# Tuning a nanobody against a PIN domain protein

The target is a PIN domain-containing protein from Candidatus Amesbacteria. Its site is a largely helical surface, bordered by a loop and the beginning of a strand, and the binder is a 114-residue nanobody.

Target sequence: MNLVVDASVVLAVLLGEKENSKVVLTLAKAESLLSPMIIFYEVLNGLKYGVTRKRLIKEEAGEAWEKFRELGIEMIEQEGEAEAIFELACDRNISVYDAAYIVLAKKFKCQLLSLDKRLAELV

Starting nanobody sequence: QVQLVESGGGLVQVGGSLRLSCVVSGSISRLGKMGWYRQAPGKRREMVADIASYGETNYAGSVKGRFTISRDNAKKTSYLQMNNVKPEDTGVYYCRLDFLLEYWGQGTQVTVSS

Predicted complex (target, then binder):
């Protein structure tokens, strides 16, 4: 099964917030994980906020980053999809960042795995 | 249901060689880092080697240069090639996945005879 995953679910898993959940099992069973390129920065930013808010030390953030690398997410460039992303964002009144995930999931005809059920349902 | 099954243990002479295998069964595709650990009688379980899905390896100082870890992702298998074994290598060798979920094998005995 192929999945598009967003930063919400990835960060939750990397930080141990979804231990023994169906989300973790779903990620472990997936053949391919796909995301827009922005996930790279969203994960880094999430880890940075964890450190800044003293919920992590830098060593733990480094370990989380190693786990992120092991997820093996294929990060997809979407330059050719700008119009579709913008149109969806406007039509559904969501950010272009969220729309990028939905457009990618529609393109590859797979589910979006997100902690925001509303976004997953727009696929 | 995910299971890790080690094989290849047994009796080996000092200076000899042995190859351990760990096969991951079950419905998971995303294994992450695969590791080998060992436990000698009366001692704590210690890391021996691990290998990332992208190929980077780490070794305990006591085995560096003598042991080699490798993996075959298509077969969901890791291998530990043990060369020039020493009496202190005697112990139970365990395969470990500790990525999204933690799994341990049941272990395989390695006994180095002098």
């Amino acid at each position: 099964m192929n999945l598009v995953v967003d930063a919400s679910v990835v960060l939750a898993v990397l930080l141990g917030e979804k231990e023994n959940s169906k989300v973790v099992l779903t990620l472990a069973k997936a053949e391919s994980l796909l995301s827009p390129m922005i996930i790279f920065y969203e994960v880094l930013n999430g880890l940075k906020y964890g450190v800044t808010r003293k919920r992590l030390i830098k060593e733990e953030a480094g370990e989380a980053w190693e786990k992120f690398r092991e997820l093996g997410i294929e990060m997809i460039e979407q330059e050719g999809e700008a119009e579709a992303i913008f149109e969806l964002a406007c039509d559904r009144n969501i950010s272009v960042y969220d729309a990028a995930y939905i457009v990618l999931a529609k393109k590859f005809k797979c589910q979006l795995l997100s902690l925001d059920k509303r976004l997953a349902e727009l696929v | 249901q995910v299971q890790l099954v080690e094989s290849g243990g047994g009796l080996v002479q000092v200076g000899g060689s042995l190859r351990l295998s760990c096969v991951v069964s079950g419905s998971i595709s995303r294994l992450g880092k695969m590791g080998w650990y060992r436990q000698a009688p009366g001692k704590r379980r210690e890391m021996v080697a691990d290998i990332a899905s992208y190929g980077e390896t780490n070794y305990a100082g006591s085995v560096k240069g003598r042991f080699t870890i490798s993996r075959d992702n298509a077969k969901k298998t890791s291998y530990l090639q043990m060369n020039n074994v020493k009496p202190e290598d005697t112990g139970v060798y365990y395969c470990r996945l500790d990525f999204l979920l933690e799994y341990w094998g049941q272990g395989t005995q390695v006994t180095v005879s002098s």

Every structure and binding effect described here is computed, not measured. Residues are numbered sequentially along each chain, without an antibody numbering scheme. All changes are made in the nanobody, whose binding loops are CDR1, CDR2 and CDR3. Each variant is built on the current lead, initially the starting design, and its changes are carried forward only if it ranks better.

1. Binder Ser29, in CDR1, hydrogen-bonds to the backbone of target Ala28 and Lys29. What does p.Ser29His do? The change is predicted to be harmless but no improvement, so the starting design stays. His29 keeps the backbone-to-backbone bond with target Ala28, gives up the bond to Lys29 and rests against Glu31. A bond between backbones needs no particular side chain, which may explain the tolerance.

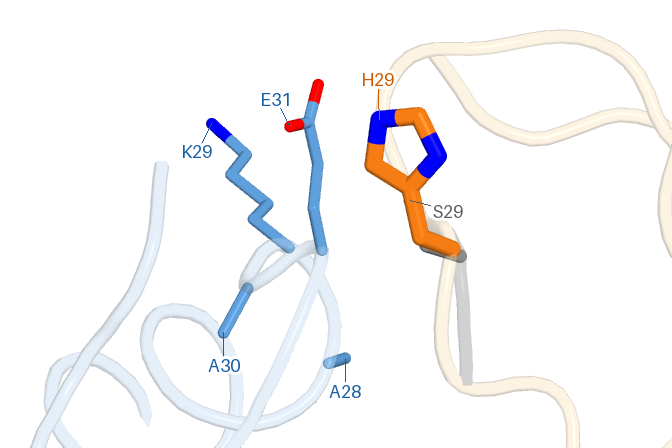
The p.Ser29His change, with the old side chain in gray, the new one in orange and target Ala28, Lys29, Ala30 and Glu31 in blue. These views use one predicted model apiece and draw its polar contacts as dashes; only those that persist from model to model count as bonds in the text.

2. Next door, binder Arg30 hydrogen-bonds to the target backbone at Leu27, Ala28, Ala30, Glu31 and Leu71, and lies against Ala28, Leu33 and Leu71. Can another large side chain take over in p.Arg30Trp? Computed binding goes down sharply, and the nanobody has no reliable placement on the target. Arginine's flexible stem ends in a group that donates hydrogen bonds in several directions, something a rigid indole ring probably cannot imitate.

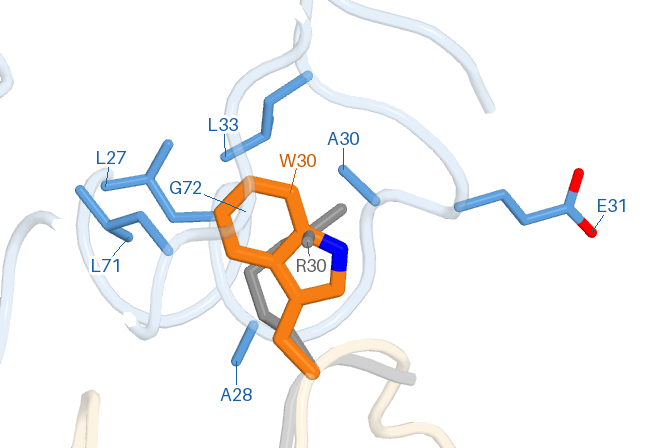
The p.Arg30Trp variant laid onto the earlier pose, near target Leu27, Ala30, Glu31, Leu33 and Leu71.

3. Binder Ser27, also in CDR1, only grazes target Lys29, while binder Arg30 holds its web of backbone bonds. How does p.Ser27Trp/p.Arg30Val fare? It ranks far worse, with no dependable model of the complex. Valine's side chain cannot form hydrogen bonds, so removing the arginine is a plausible cause, though the effect of Trp27 cannot be separated out.

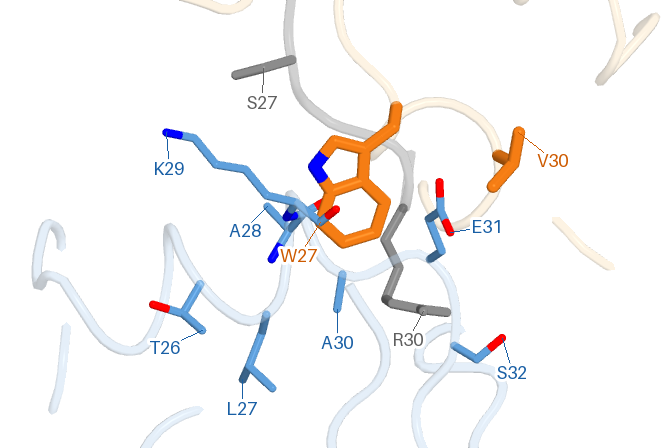
The p.Ser27Trp/p.Arg30Val variant laid onto the earlier pose, beside target residues Thr26 through Ser32.

4. In CDR3, binder Phe99 sits against target Lys67, Glu70 and Leu71. What follows when p.Phe99Leu trades the ring for a smaller hydrophobic group? The variant is expected to be a stronger binder and becomes the current lead. Leu99 touches the same residues, and binder Asp98 gains a backbone hydrogen bond to target Lys67. Meanwhile, binder Ile28 loses contact with target Ala28, and binder Ser29 and Arg30 lose their backbone bonds to it. Leucine may let CDR3 settle closer to the helix.

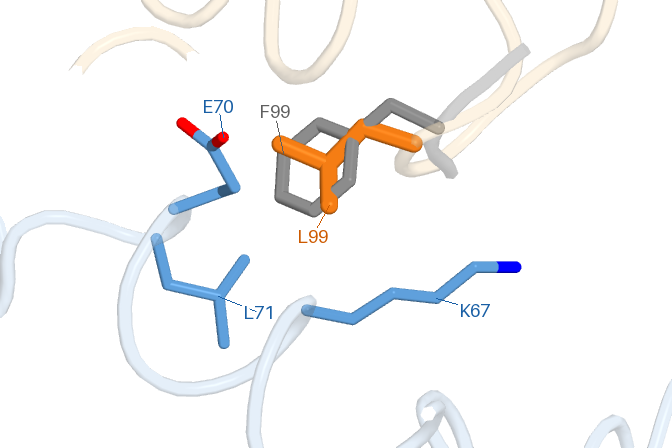
The p.Phe99Leu change with target Lys67, Glu70 and Leu71.

5. Binder Gly32 in CDR1 just brushes target Glu70, and binder Leu100 in CDR3 nestles against target Leu27, Ala28 and Leu71. What comes of p.Gly32Pro/p.Leu100Ala? The result is a large predicted loss, and no convincing bound arrangement emerges. Proline could distort CDR1, and alanine could leave a hydrophobic patch uncovered; either or both may be responsible.

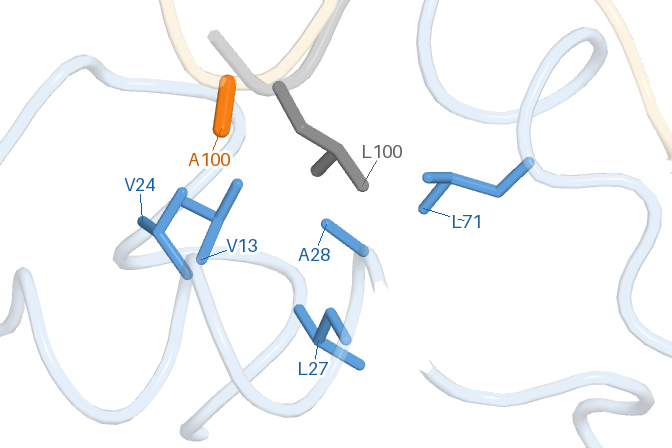
The p.Leu100Ala change laid onto the earlier pose, with target Val13, Val24, Leu27, Ala28 and Leu71.

6. In the current lead, binder Ser29 bonds to the backbone of target Ala30, while binder Leu100 covers target Leu27, Ala28 and Leu71. Does p.Ser29Leu/p.Leu100Met shift the balance? Computed binding stays about level, and neither change is kept. Met100 reaches target Val13 and Val24 as well as Leu27 and Leu71, while binder Leu29 touches target Glu31 and makes a backbone bond to Ala28. The bond from binder Asp98 to target Lys67 disappears. Methionine seems an adequate hydrophobic substitute in this pairing.

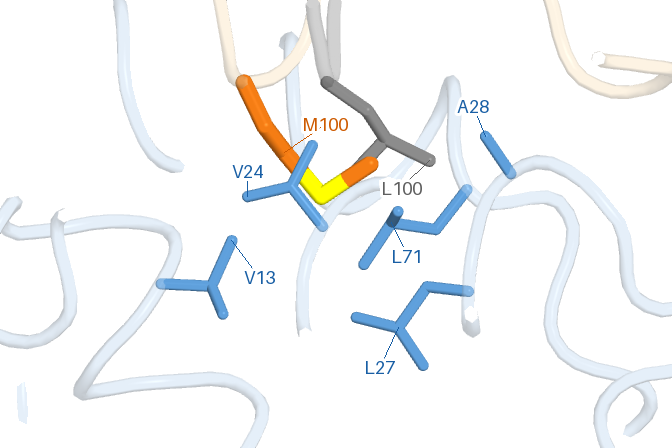
The p.Leu100Met change among target Val13, Val24, Leu27, Ala28 and Leu71.

7. What if p.Leu100Thr puts a shorter, more polar residue where binder Leu100 meets target Leu27, Ala28 and Leu71? This is predicted to be very harmful. Thr100 contacts target Val13 and Ala28 but neither of those leucines, and binder Arg30 exchanges its bond to target Leu27 for one to Glu31. The patch apparently needs a longer nonpolar side chain to cover it.

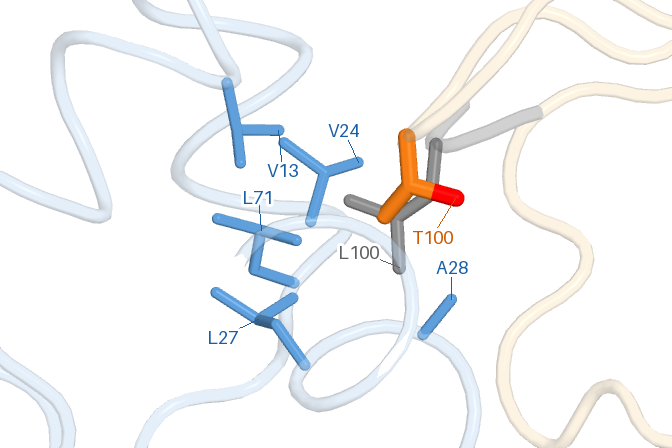
The p.Leu100Thr change with target Val13, Val24, Leu27, Ala28 and Leu71.

8. Binder Gly32 has no side chain and scarcely meets target Glu70. What happens when p.Gly32Asn supplies one? The variant ranks far worse. Asn32 does lie against Glu70, but binder Arg30 loses its hydrogen bonds to target Leu27 and Ala30 and its packing against Leu71, despite picking up other contacts nearby. Added bulk here probably pushes the arginine out of position.

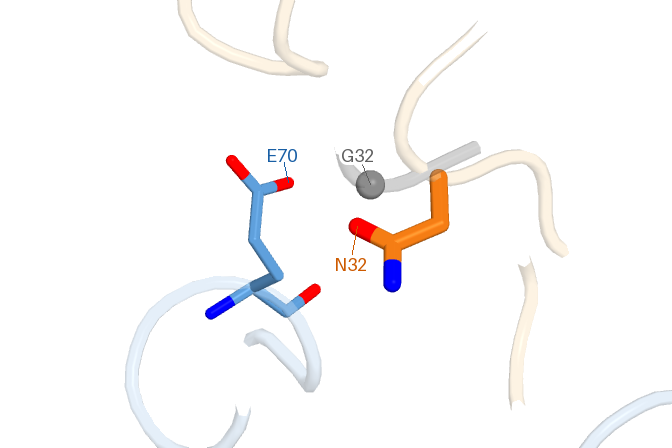
The p.Gly32Asn change next to target Glu70.

9. Binder Ser29 still bonds to the backbone of target Ala30. How does p.Ser29Leu behave on its own? It is predicted to be neutral, and serine stays. Leu29 again forms a backbone bond with target Ala28 and touches Glu31, while binder Ile28 and Arg30 regain contact with target Ala28. With serine, histidine and leucine all faring alike, side-chain identity seems to matter little here.

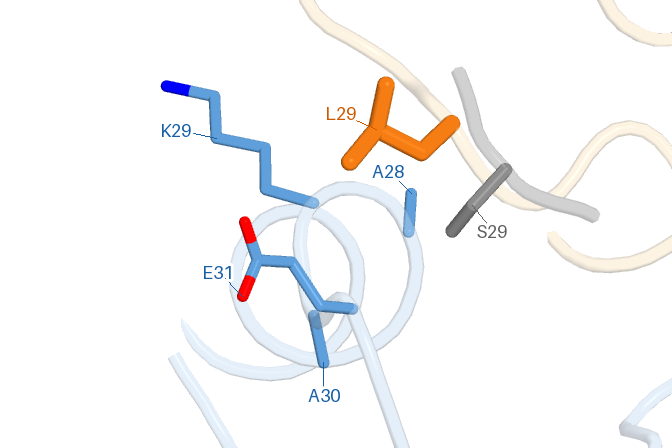
The p.Ser29Leu change beside target Ala28, Lys29, Ala30 and Glu31.

10. Back at binder Gly32, on the fringe of target Glu70, what does the acidic side chain of p.Gly32Glu bring? A much weaker binder is expected, and its position on the target is uncertain. Repulsion between the glutamates may contribute, but uncharged asparagine also does badly. A shortage of room, or a need for glycine's backbone flexibility, fits the results better.

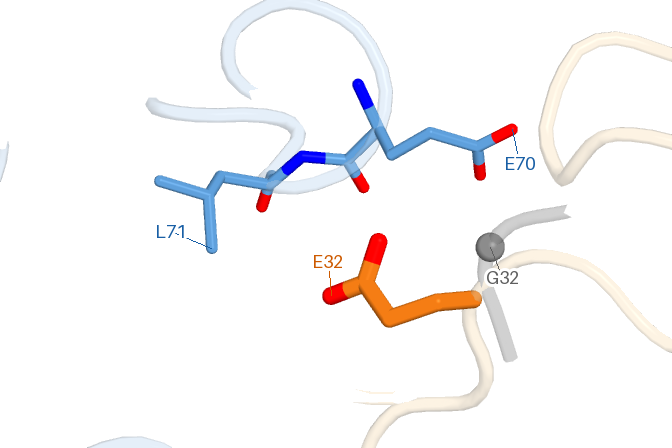
The p.Gly32Glu change with target Glu70 and Leu71.

11. Binder Arg30 now bonds to the backbone of target Leu27, Ala30 and Leu71, and binder Leu99 rests on target Lys67, Glu70 and Leu71. Where does p.Arg30Leu/p.Leu99Ile land? Computed binding drops steeply, leaving no trustworthy structure to inspect. The result agrees with the other replacements of Arg30, since leucine also lacks its hydrogen-bonding tip, but this pair alone cannot apportion the blame.

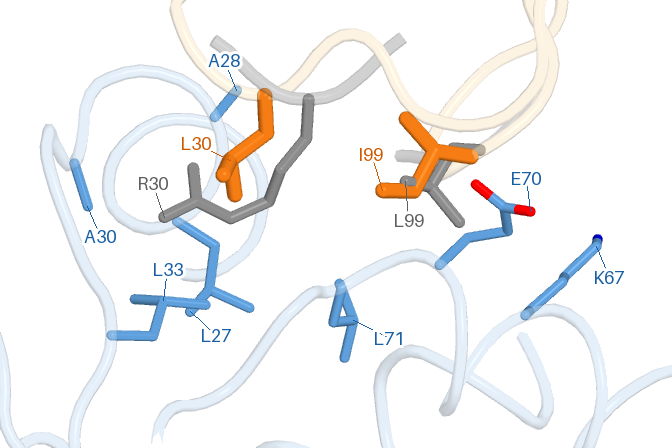
The p.Arg30Leu/p.Leu99Ile changes with target Leu27, Ala30, Leu33, Lys67, Glu70 and Leu71.

12. Can proline, in p.Leu99Pro, fill the place of binder Leu99 against target Lys67, Glu70 and Leu71? The predicted loss is large, and the model cannot settle on a bound position. Proline's ring offers little reach and constrains the backbone, so it may both shorten the contact and reshape CDR3.

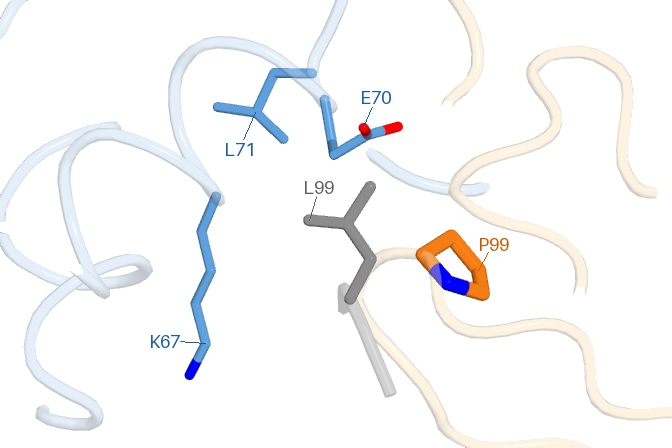
The p.Leu99Pro change near target Lys67, Glu70 and Leu71.

13. Isoleucine has the same atoms as leucine but branches nearer the backbone. How does p.Leu99Ile alone affect the contact with target Lys67, Glu70 and Leu71? The variant ranks worse, though less severely than the proline one. Ile99 touches target Ala28 instead, and binder Arg30 loses its bonds to target Leu27 and Ala30 while gaining one to Gly72. Side-chain shape, beyond simple hydrophobicity, appears to govern how the nanobody sits.

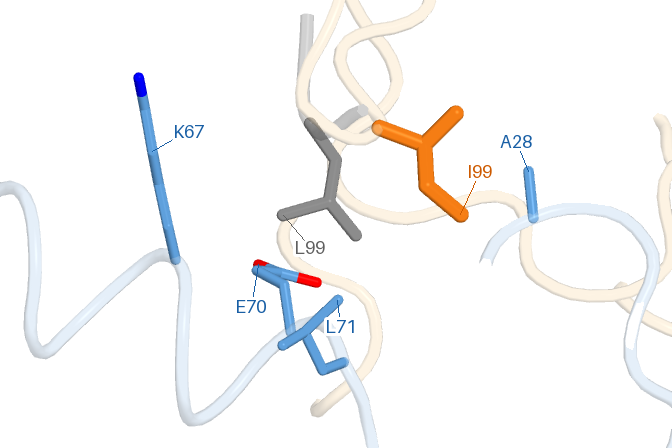
The p.Leu99Ile change with target Ala28, Lys67, Glu70 and Leu71.

14. In CDR2, binder Ala52 makes only glancing contact with target Glu70, which binder Leu99 touches along with target Lys67 and Leu71. What does p.Ala52Asn/p.Leu99Phe yield? Computed binding goes down. Asn52 leans on target Glu70 and Phe99 keeps the leucine's partners, but binder Asp98 loses its bond to target Lys67. Undoing the gain of variant 4 could account for this, so the effect of asparagine remains unclear.

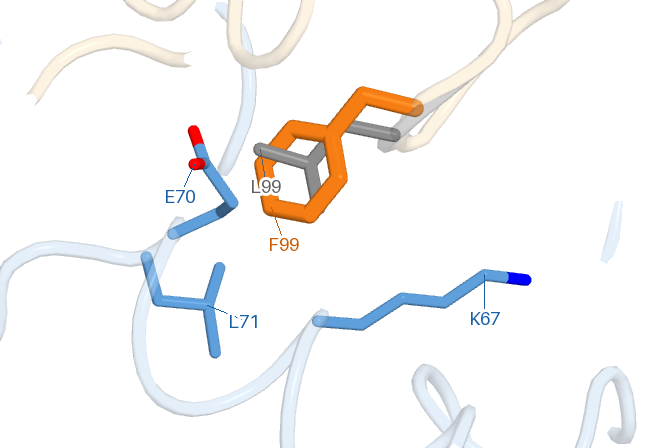
The p.Leu99Phe change beside target Lys67, Glu70 and Leu71.

15. Binder Ala52 hardly reaches target Glu70, and binder Glu56, also in CDR2, has no consistent target contact. What is the effect of p.Ala52Thr/p.Glu56Asp? The pair is predicted to be helpful, and both changes join Leu99 in the current lead. Thr52 contacts target Glu66, as does binder Lys33 in CDR1, while Asp56 still has no steady partner. Engaging Glu66 is a likely source of the gain, although neither change is tested alone.

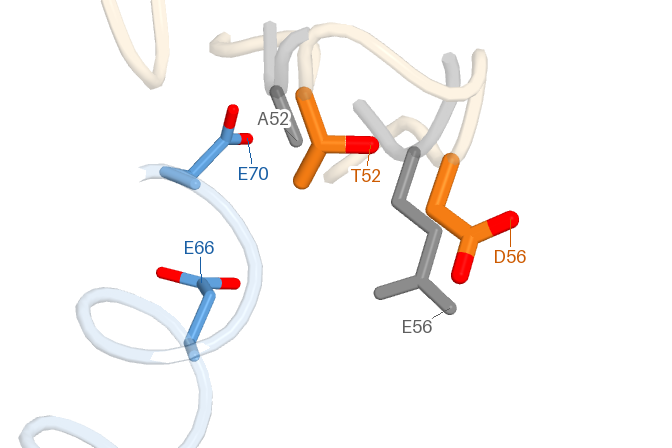
The p.Ala52Thr/p.Glu56Asp changes with target Glu66 and Glu70.

16. Binder Tyr54, in CDR2, lies across target Arg69 and Glu70. Does the larger ring of p.Tyr54Trp make a difference? It brings a predicted gain, and this variant becomes the current lead. Trp54 keeps those contacts and extends to target Glu66, while binder Leu101 in CDR3 picks up target Leu25. The broad indole probably covers more of the nonpolar stems of the helix's charged side chains.

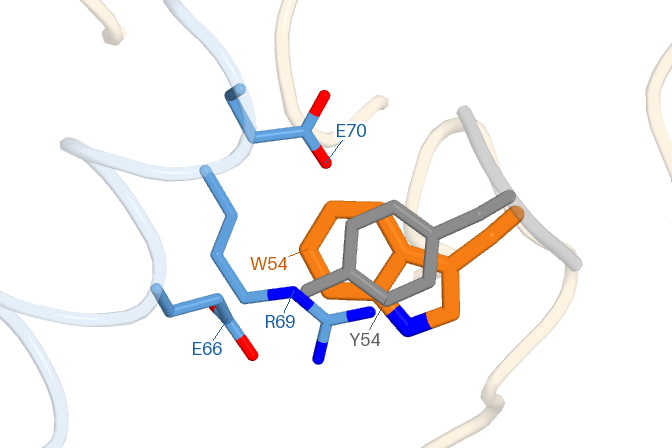
The p.Tyr54Trp change with target Glu66, Arg69 and Glu70.

17. The neighboring binder Ser53 hydrogen-bonds to target Glu70 through both its backbone and its hydroxyl. How does p.Ser53Leu compare? It is expected to be a far weaker binder, with no credible placement on the target. Leucine removes the hydroxyl and sets a bulky nonpolar group beside a carboxylate, which probably disrupts a close polar fit.

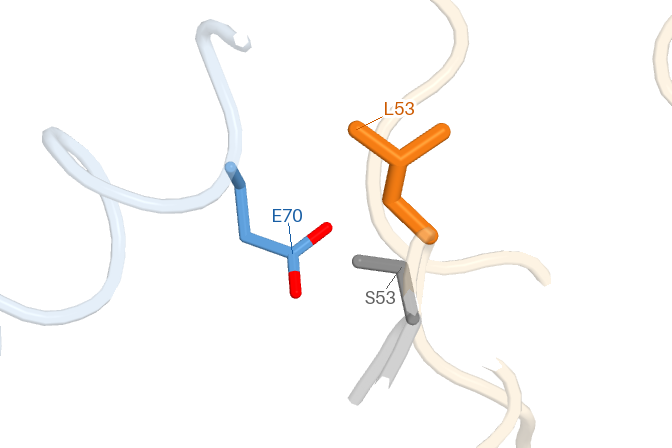
The p.Ser53Leu change next to target Glu70.

The best design overall is variant 16, which carries p.Ala52Thr/p.Tyr54Trp/p.Glu56Asp/p.Phe99Leu. It ranks far better than the starting nanobody, and its interface is predicted with confidence.

Final nanobody sequence: QVQLVESGGGLVQVGGSLRLSCVVSGSISRLGKMGWYRQAPGKRREMVADITSWGDTNYAGSVKGRFTISRDNAKKTSYLQMNNVKPEDTGVYYCRLDLLLEYWGQGTQVTVSS

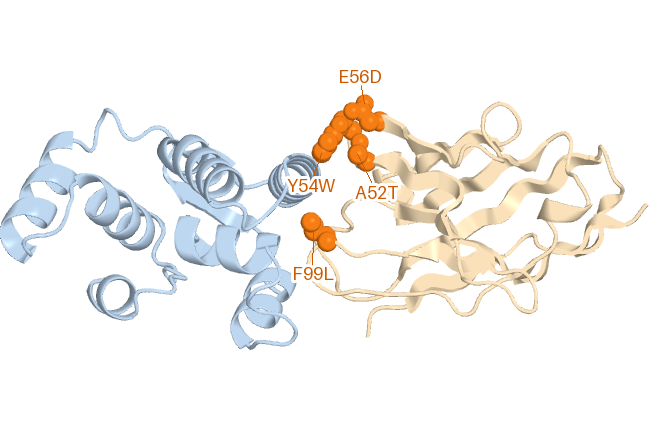
The whole final complex, with the target in pale blue, the binder in pale orange and the side chains that differ from the start as orange spheres.

For this target, the predictions favor a binder that combines precise hydrogen bonds with well-shaped hydrophobic contacts. In CDR1, they favor Arg30, bonding to the backbone of target Leu27 and Ala30, with glycine at binder position 32. Binder Lys33 adds a salt bridge to target Glu66 in the final model. In CDR2, they favor the small, polar Ser53 facing target Glu70 and the broad Trp54 over target Glu66, Arg69 and Glu70, with binder Thr52 and Asp56 supported only as a pair. In CDR3, they favor leucine at 99, against target Lys67, Glu70 and Leu71, and a sizable nonpolar residue such as leucine or methionine at 100, against target Leu27 and Leu71.

The predictions argue against replacing binder Arg30 or Ser53 with hydrophobic residues, adding a side chain at 32, placing isoleucine or proline at 99, or putting a short polar residue at 100. Binder position 29 accepts varied side chains without predicted benefit. An added contact appears worthwhile only when it leaves the arginine's bonds and the central hydrophobic packing in place.